Mutating a nanobody against an Asticcacaulis UPF0033 protein

The target is a UPF0033 domain-containing protein from Asticcacaulis.

Target sequence: MTNLTKYIVDARGHRCPVPTLRLRKRLEETSQGTVVILWVDDPMAKVDVPHFCNKNNYIITSFNFEGDFMTFAVTRSGAD

Starting nanobody, numbered sequentially rather than by an antibody scheme: EVQLVESGGGLVQAGGSLRLSCVASGIIISDHQMAWYRQPPGNERDWVATIRGTRTAYADSVKGRFTVSRDNAKNTLYLQMNSLEPEDTATYYCWDFMAFIWGQGTLVTVSS

Modelled complex:
Amino acid sequence: MTNLTKYIVDARGHRCPVPTLRLRKRLEETSQGTVVILWVDDPMAKVDVPHFCNKNNYIITSFNFEGDFMTFAVTRSGAD
Amino acid sequence: EVQLVESGGGLVQAGGSLRLSCVASGIIISDHQMAWYRQPPGNERDWVATIRGTRTAYADSVKGRFTVSRDNAKNTLYLQMNSLEPEDTATYYCWDFMAFIWGQGTLVTVSS
């Protein structure tokens, strides 16, 4: 059985610092180089997530608006 | 006033190369996480590449053909595009994740 939610962090409905804390936890639980997708609708996430990633040396590989929420694809390894 | 200004776009034949530039003013980008995106005609913006310090990441569709780099002395981000394909036709945008700002874009047209 496939655990598809392993790589998606749904933080919609939450505000700072919940989205970034959940993102870090999942990144620490997965192997380096794994891309984790954060779903977030906190308006401050466009500021909070990039600063958090920069501070922790996480790489944002994608950012998209999905209408009602934003997605950030993030990995903790940039060796590619 | 913070600005990102892209340049270097143009018409190129398939298999050709172009080098795009993104000059930043009003901010220092050396410690910023920066990216290139592209928007094909009539489509949404797609992520192309990210750079943070010396670390880089690429979309699968451009890996091995495109190289993102930065010249901190010139406060400029570059995108070297080789082996261009018609599918690479798009307006290319520079993006600063830290300042949450886009450039105005530079059009790249790849003819078959």

Every structure and outcome here is a computational prediction, and none has been confirmed by experiment.

Problem: What does Arg52Thr do in the binder's CDR2 loop?

Solution: It is predicted to be neutral, so the parent sequence stays. Arg52 rests against target Asn54 and hydrogen bonds to its backbone, its side chain and target Asn57. Threonine keeps only a bond to the Asn54 side chain, which suggests that arginine's reach and charge are dispensable.

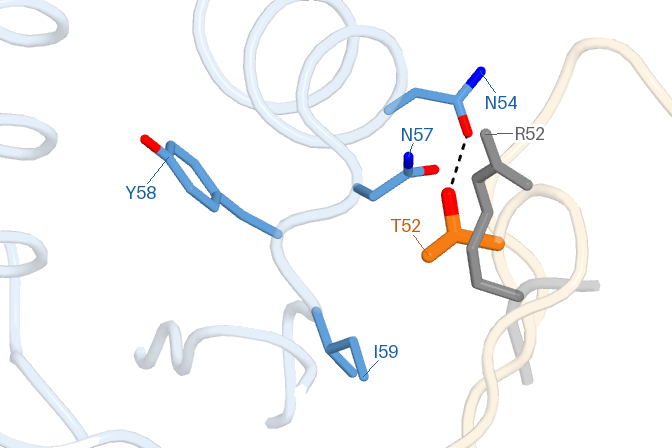
Arg52Thr near target Asn54, Asn57 and Ile59, with the old side chain gray, the new one orange and target residues blue. Each close-up shows one of several predicted models, with close polar atoms joined by dashes; the text goes by what most predictions agree on, which may be fewer bonds.

Problem: How does Thr56Ala + Tyr58Phe, also in CDR2, fare?

Solution: Computed binding hardly moves, and the pair is not kept. Binder Thr56 only grazes target Gly78 and Asp80, and alanine makes no lasting contact. Either ring at binder position 58 just brushes Asp80, so both lost hydroxyls seem to contribute little.

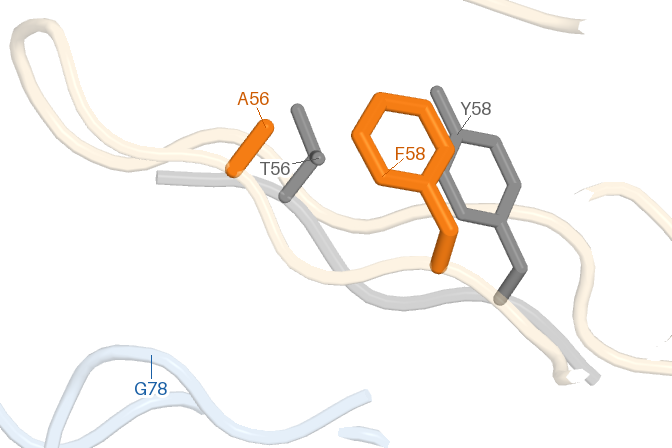
Thr56Ala + Tyr58Phe, shown with target Gly78.

Problem: What happens with Phe97Pro + Phe100Leu in CDR3?

Solution: Predicted binding is far weaker. In the parent sequence, Phe97 lies against target Pro50 and Ile60, and Phe100 against target Lys46 and Phe63. The mutant cannot be placed reliably on the target. Losing both rings probably strips away hydrophobic contact, and proline may distort the loop, but the two effects cannot be separated.

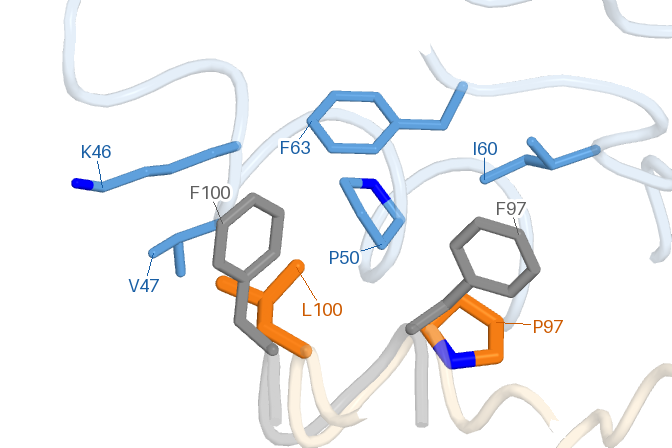
Phe97Pro + Phe100Leu among target Lys46, Pro50, Ile60 and Phe63.

Problem: What about Gln33Leu + Arg52Leu, spanning CDR1 and CDR2?

Solution: The mutant underperforms in silico, and its binding position is uncertain. Binder Gln33 hydrogen bonds to the target backbone at Tyr58 and Ile60, while Arg52 bonds to target Asn54 and Asn57. Leucine side chains can make none of these bonds, a plausible cost at either position.

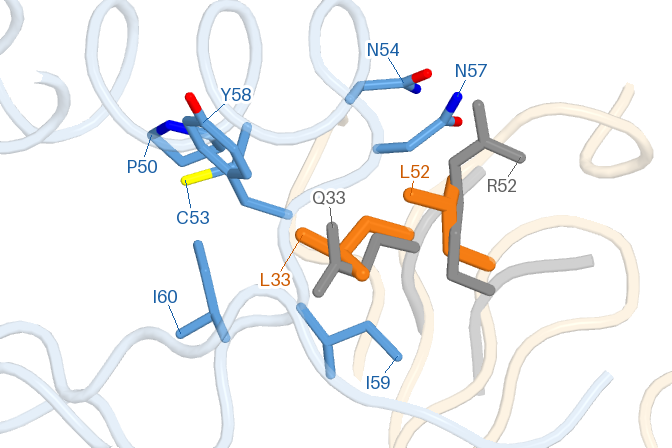
Gln33Leu + Arg52Leu with target Asn54, Asn57, Tyr58 and Ile60.

Problem: How does the binder respond to Gln33Trp + Met98Tyr, in CDR1 and CDR3?

Solution: Computed binding goes down sharply, and no dependable complex emerges. Tryptophan removes the glutamine amide that bonds to the target backbone. Tyrosine replaces a flexible methionine fitted against Pro50, His51 and Asn54 on the target's helix. Either ring might be too bulky.

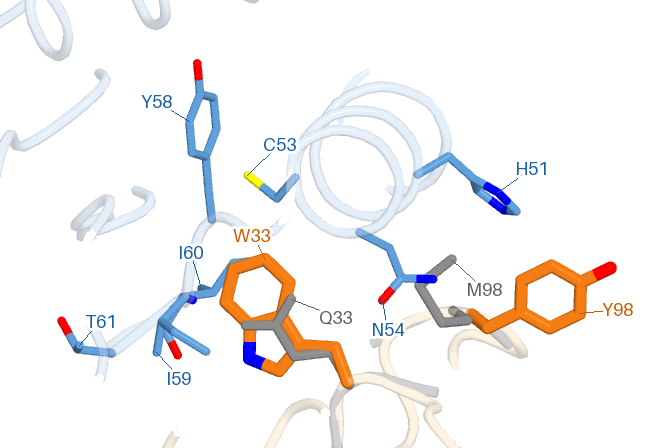
Gln33Trp + Met98Tyr laid onto the earlier design's pose, with target His51, Asn54, Tyr58 and Ile60.

Problem: What does Gly53Arg + Ala57Val do in CDR2?

Solution: Predicted binding is stronger, and this mutant becomes the parent sequence. Where glycine had no stable contact, Arg53 forms a salt bridge with target Asp80. Val57 settles against target Ile59, which alanine only skimmed. Binder Arg52 also pairs with Asp80, and binder Phe100 and Trp102 gain contacts with target Met70 and Phe63, respectively. Charge pairing and fuller hydrophobic contact could both help, though neither mutation is tested alone.

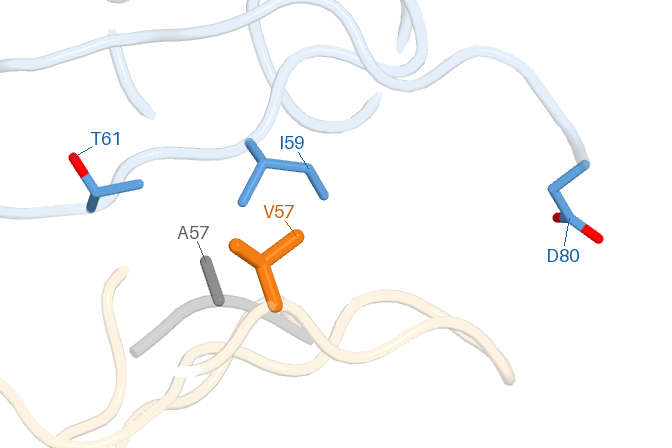
Ala57Val with target Ile59, Thr61 and Asp80.

Problem: Does Thr50Ser in CDR2 change the prediction?

Solution: It is predicted to be tolerated, with no gain, and is not carried forward. Serine preserves the hydrogen bond to the backbone of target Ile60 but gives up threonine's contact with target Ile59. The hydroxyl may therefore matter more than the methyl group.

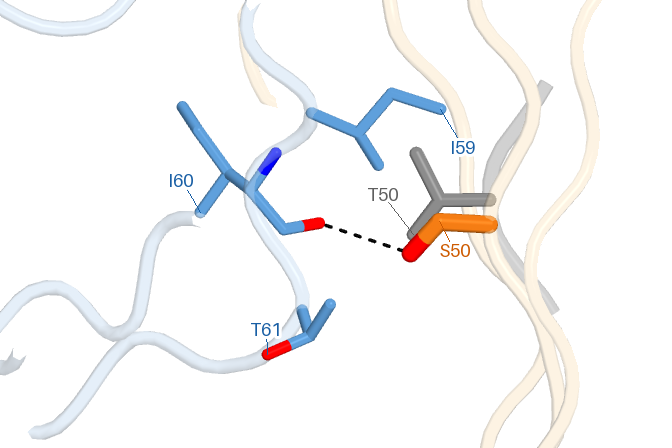
Thr50Ser beside target Ile59, Ile60 and Thr61.

Problem: What is the effect of Phe97Ile in CDR3?

Solution: Computed binding goes down. In the current parent sequence, Phe97 touches target Ile60 and Phe63. Isoleucine keeps Ile60 and reaches target Pro50 but loses Phe63, and binder Met98 and Phe100 shed contacts too. Hydrophobicity alone seems insufficient, and the ring's size or flat shape may count.

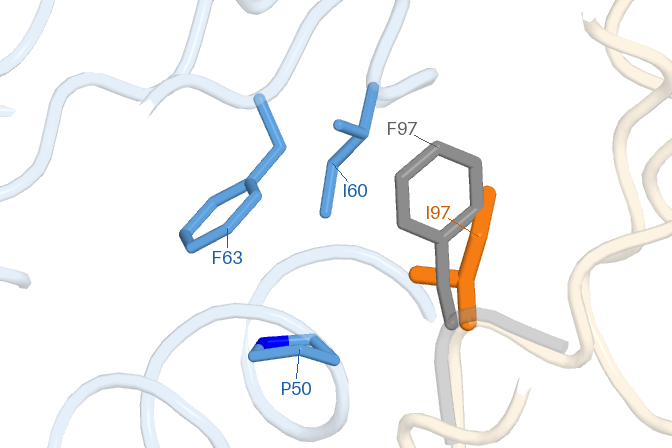
Phe97Ile with target Pro50, Ile60 and Phe63.

Problem: How does Thr54Tyr + Arg55Pro in CDR2 compare?

Solution: The pair is predicted to be deleterious and leaves the binder's placement unresolved. Binder Thr54 has only a glancing contact with target Asp80, while Arg55 hydrogen bonds to target Ser77. Proline cannot donate that bond and may reshape the loop, though tyrosine's bulk could also be responsible.

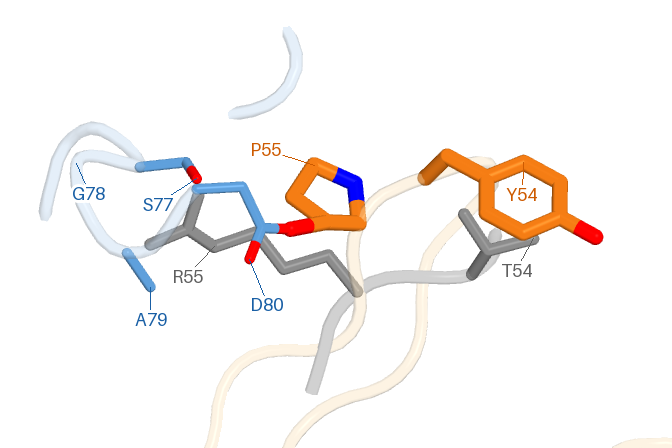
Thr54Tyr + Arg55Pro alongside target Ser77 through Asp80.

Problem: What follows from Phe97Gln in CDR3?

Solution: Predicted binding is much weaker, with no trustworthy arrangement of the two proteins. A polar amide replaces the ring that lay against target Ile60 and Phe63. Together with the isoleucine result, this suggests a site that prefers a nonpolar side chain, especially an aromatic one.

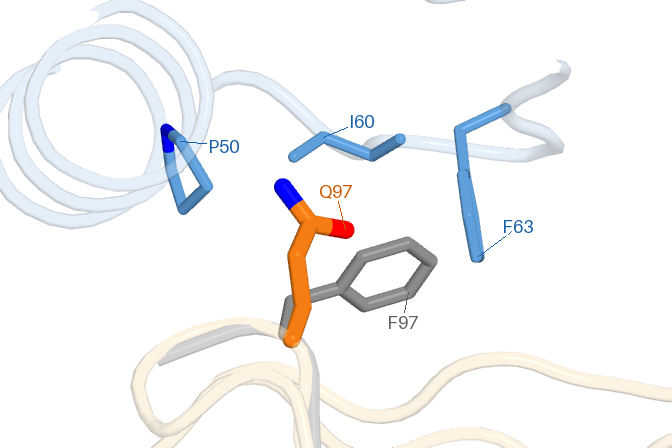
Phe97Gln laid onto the earlier design's pose, with target Pro50, Ile60 and Phe63.

Problem: And Thr50Tyr in CDR2?

Solution: It is predicted to be severely damaging, and the mutant finds no convincing fit. Threonine sits against target Ile59 and bonds to the backbone of target Ile60. Tyrosine also has a hydroxyl, but at the far end of a large ring. Since serine is tolerated, limited space is a likely explanation.

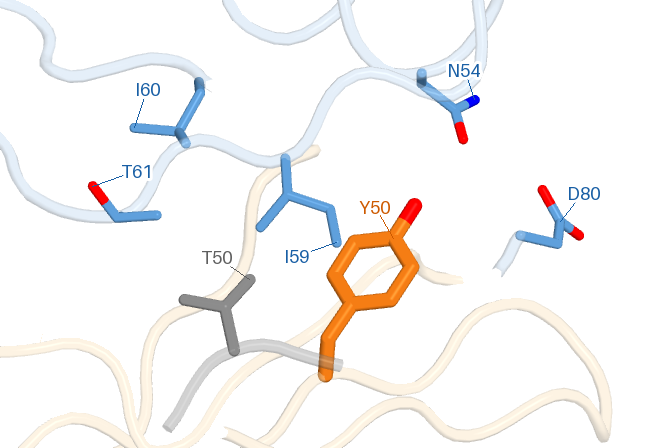
Thr50Tyr with target Asn54, Ile59, Ile60 and Thr61.

Problem: What does Phe100Tyr do in CDR3?

Solution: The mutant outperforms the parent sequence in silico and replaces it. The ring still lies against target Lys46 and Phe63, now meets Pro50, and leaves Phe65, Met70 and Phe72. Tyrosine also adds a hydrogen bond to the Lys46 backbone. That anchor may outweigh the losses, which include binder Arg52's salt bridge with target Asp80.

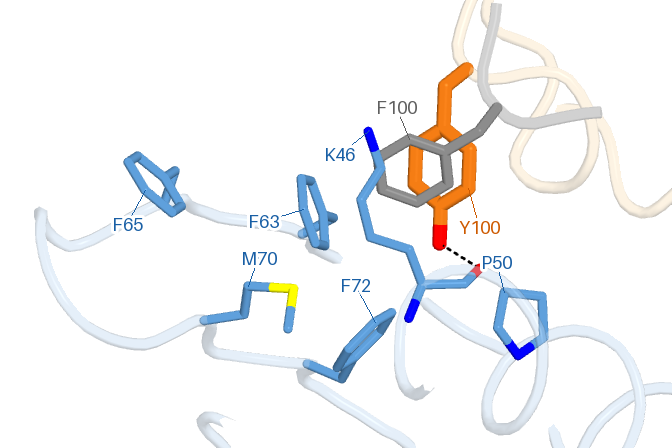
Phe100Tyr among target Lys46, Pro50, Phe63, Phe65, Met70 and Phe72.

Problem: How does Arg52Gln + Tyr100Leu, across CDR2 and CDR3, fare?

Solution: Predicted binding is weaker. Gln52 trades arginine's hydrogen bonds for new ones to the target backbone at Cys53 and Tyr58. Leu100 still touches target Lys46 but loses the bond to its backbone and the contacts with Pro50 and Phe63. Losing tyrosine is a plausible cause, although the pair does not isolate it.

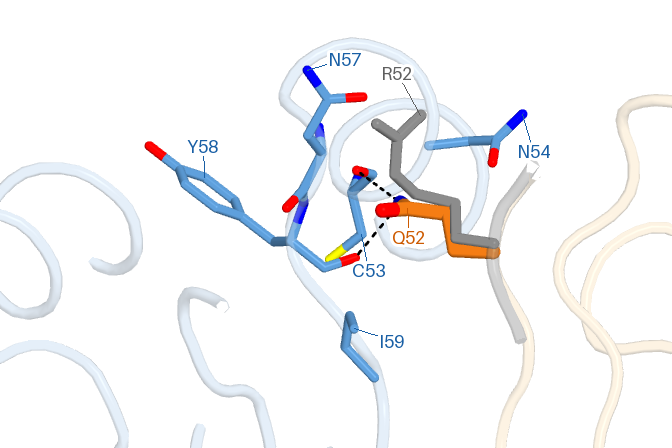
Arg52Gln with target Cys53, Asn57, Tyr58 and Ile59.

Problem: What happens with Arg55Ile in CDR2?

Solution: The mutation is predicted to be neutral, and arginine stays. In this parent sequence, Arg55 merely brushes target Ser77 and Ala79. Isoleucine makes closer contact with Ala79, but that small patch of target loop appears to offer little.

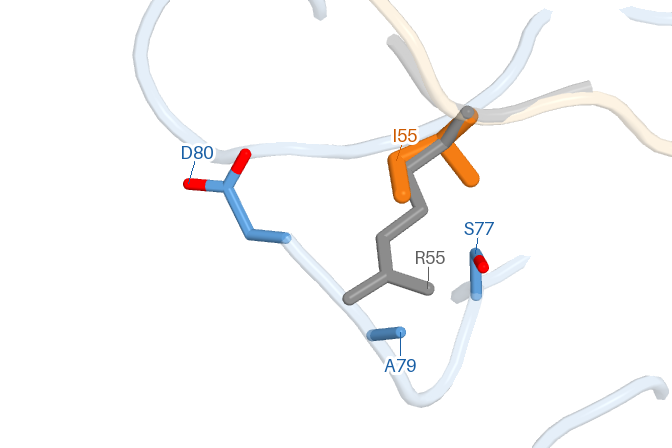
Arg55Ile near target Ser77, Ala79 and Asp80.

Problem: How does Tyr100His in CDR3 compare?

Solution: It underperforms in silico. Histidine keeps a ring against target Lys46 and Phe63 but loses the Pro50 contact and the hydrogen bond to the Lys46 backbone. Its shorter side chain probably cannot put a donor where tyrosine holds its hydroxyl.

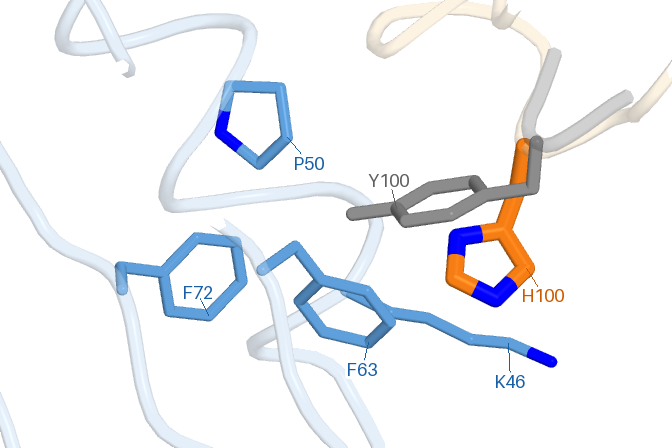
Tyr100His with target Lys46, Pro50, Phe63 and Phe72.

Problem: What is the effect of Arg52Lys in CDR2?

Solution: Computed binding goes down steeply, and the modelled complex is too uncertain to interpret. Arg52 hydrogen bonds to target Asn54 and Asn57 and lies along Ile59, and keeping its positive charge is evidently not enough. The contacts do not explain so large a drop, given that threonine was tolerated in the starting design.

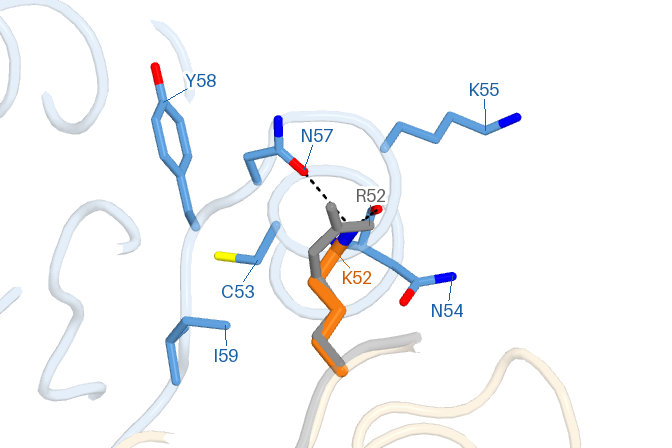
Arg52Lys beside target Asn54, Asn57 and Ile59.

Problem: What is the effect of Arg52Gly at the same position?

Solution: It is predicted to be beneficial and joins the parent sequence. Glycine gives up arginine's hydrogen bonds and scarcely reaches target Asn54 and Ile59. However, binder Gln33 gains contact with Ile59, and binder Thr54 now bonds to target Asn57. Removing the side chain may give these neighbors the room or backbone freedom to fit better.

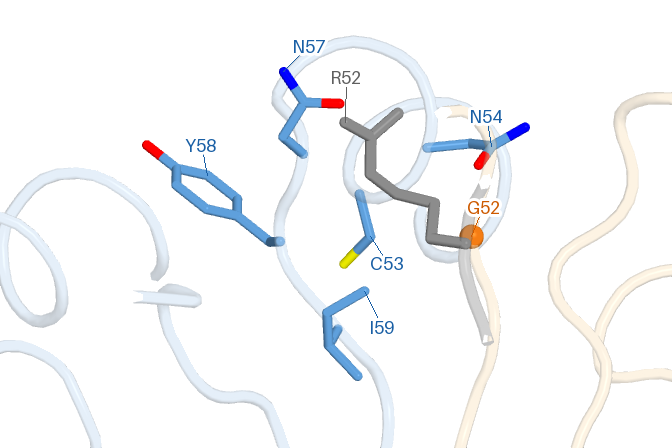
Arg52Gly beside target Asn54, Asn57 and Ile59.

Problem: What does Thr54Ser do in CDR2?

Solution: Predicted binding is about the same, so threonine stays. Both side chains hydrogen bond to target Asn57, which suggests that a small hydroxyl-bearing residue serves with or without the methyl group.

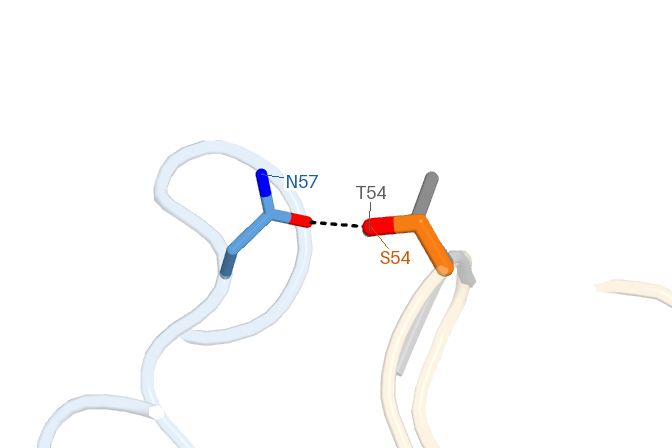
Thr54Ser with target Asn57.

Problem: How does Ile29Leu in CDR1 fare?

Solution: Computed binding goes up, and the mutation is kept. Neither residue makes lasting contact with the target, so the contacts do not explain the gain. An indirect effect on the shape of CDR1 is possible.

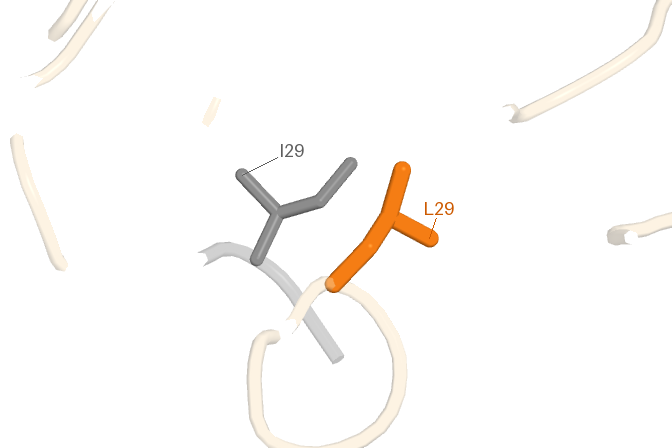
Ile29Leu, with no target residue close enough to be drawn.

The best design overall carries Ile29Leu + Arg52Gly + Gly53Arg + Ala57Val + Phe100Tyr. Its predicted binding is far stronger than that of the starting nanobody, and its interface is modelled with confidence.

Final sequence: EVQLVESGGGLVQAGGSLRLSCVASGIILSDHQMAWYRQPPGNERDWVATIGRTRTVYADSVKGRFTVSRDNAKNTLYLQMNSLEPEDTATYYCWDFMAYIWGQGTLVTVSS

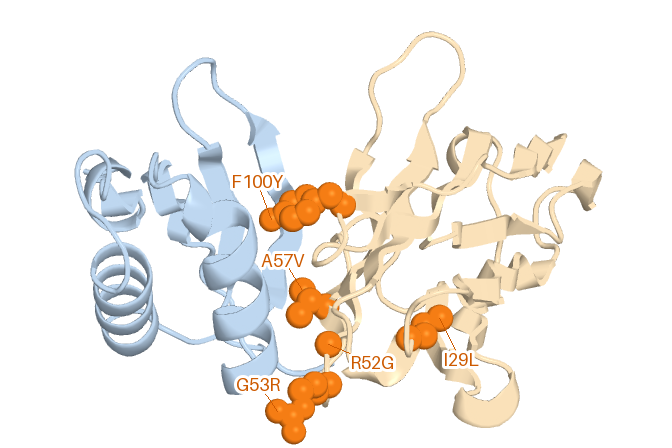
The whole final complex, with the target pale blue, the binder pale orange and side chains that differ from the start as orange spheres.

The predictions favor a binder whose CDR3 sets aromatic rings against the target's helix and strand. Binder position 97 does best with phenylalanine, which lies along target Ile60 through Phe63. Position 100 does best with tyrosine, which touches target Phe63 and bonds to the backbone of Lys46. Between them, binder Met98 covers target His51 and Asn54.

The favored design also keeps polar groups against the target backbone: binder Gln33 bonds to target Tyr58 and Ile60, binder Thr50 to Ile60, and framework Tyr37 to target Thr61. In CDR2, the predictions favor threonine or serine at 50 and 54, glycine at 52, and the pairing of Arg53 with Val57. In the final complex, Val57 meets target Ile59 and Thr75, while Arg53 lies against target Asn54, so its earlier salt bridge does not appear essential. Leucine is preferred at binder position 29, away from direct contact.

The changes to avoid in the binder, according to these predictions, are isoleucine or glutamine at 97, histidine at 100, a bulky ring at 50 and lysine at 52. Hydrophobic replacements for Gln33, tyrosine at 54 or 98, leucine at 100 and proline at 55 or 97 also deserve caution, although each is seen only alongside a second mutation.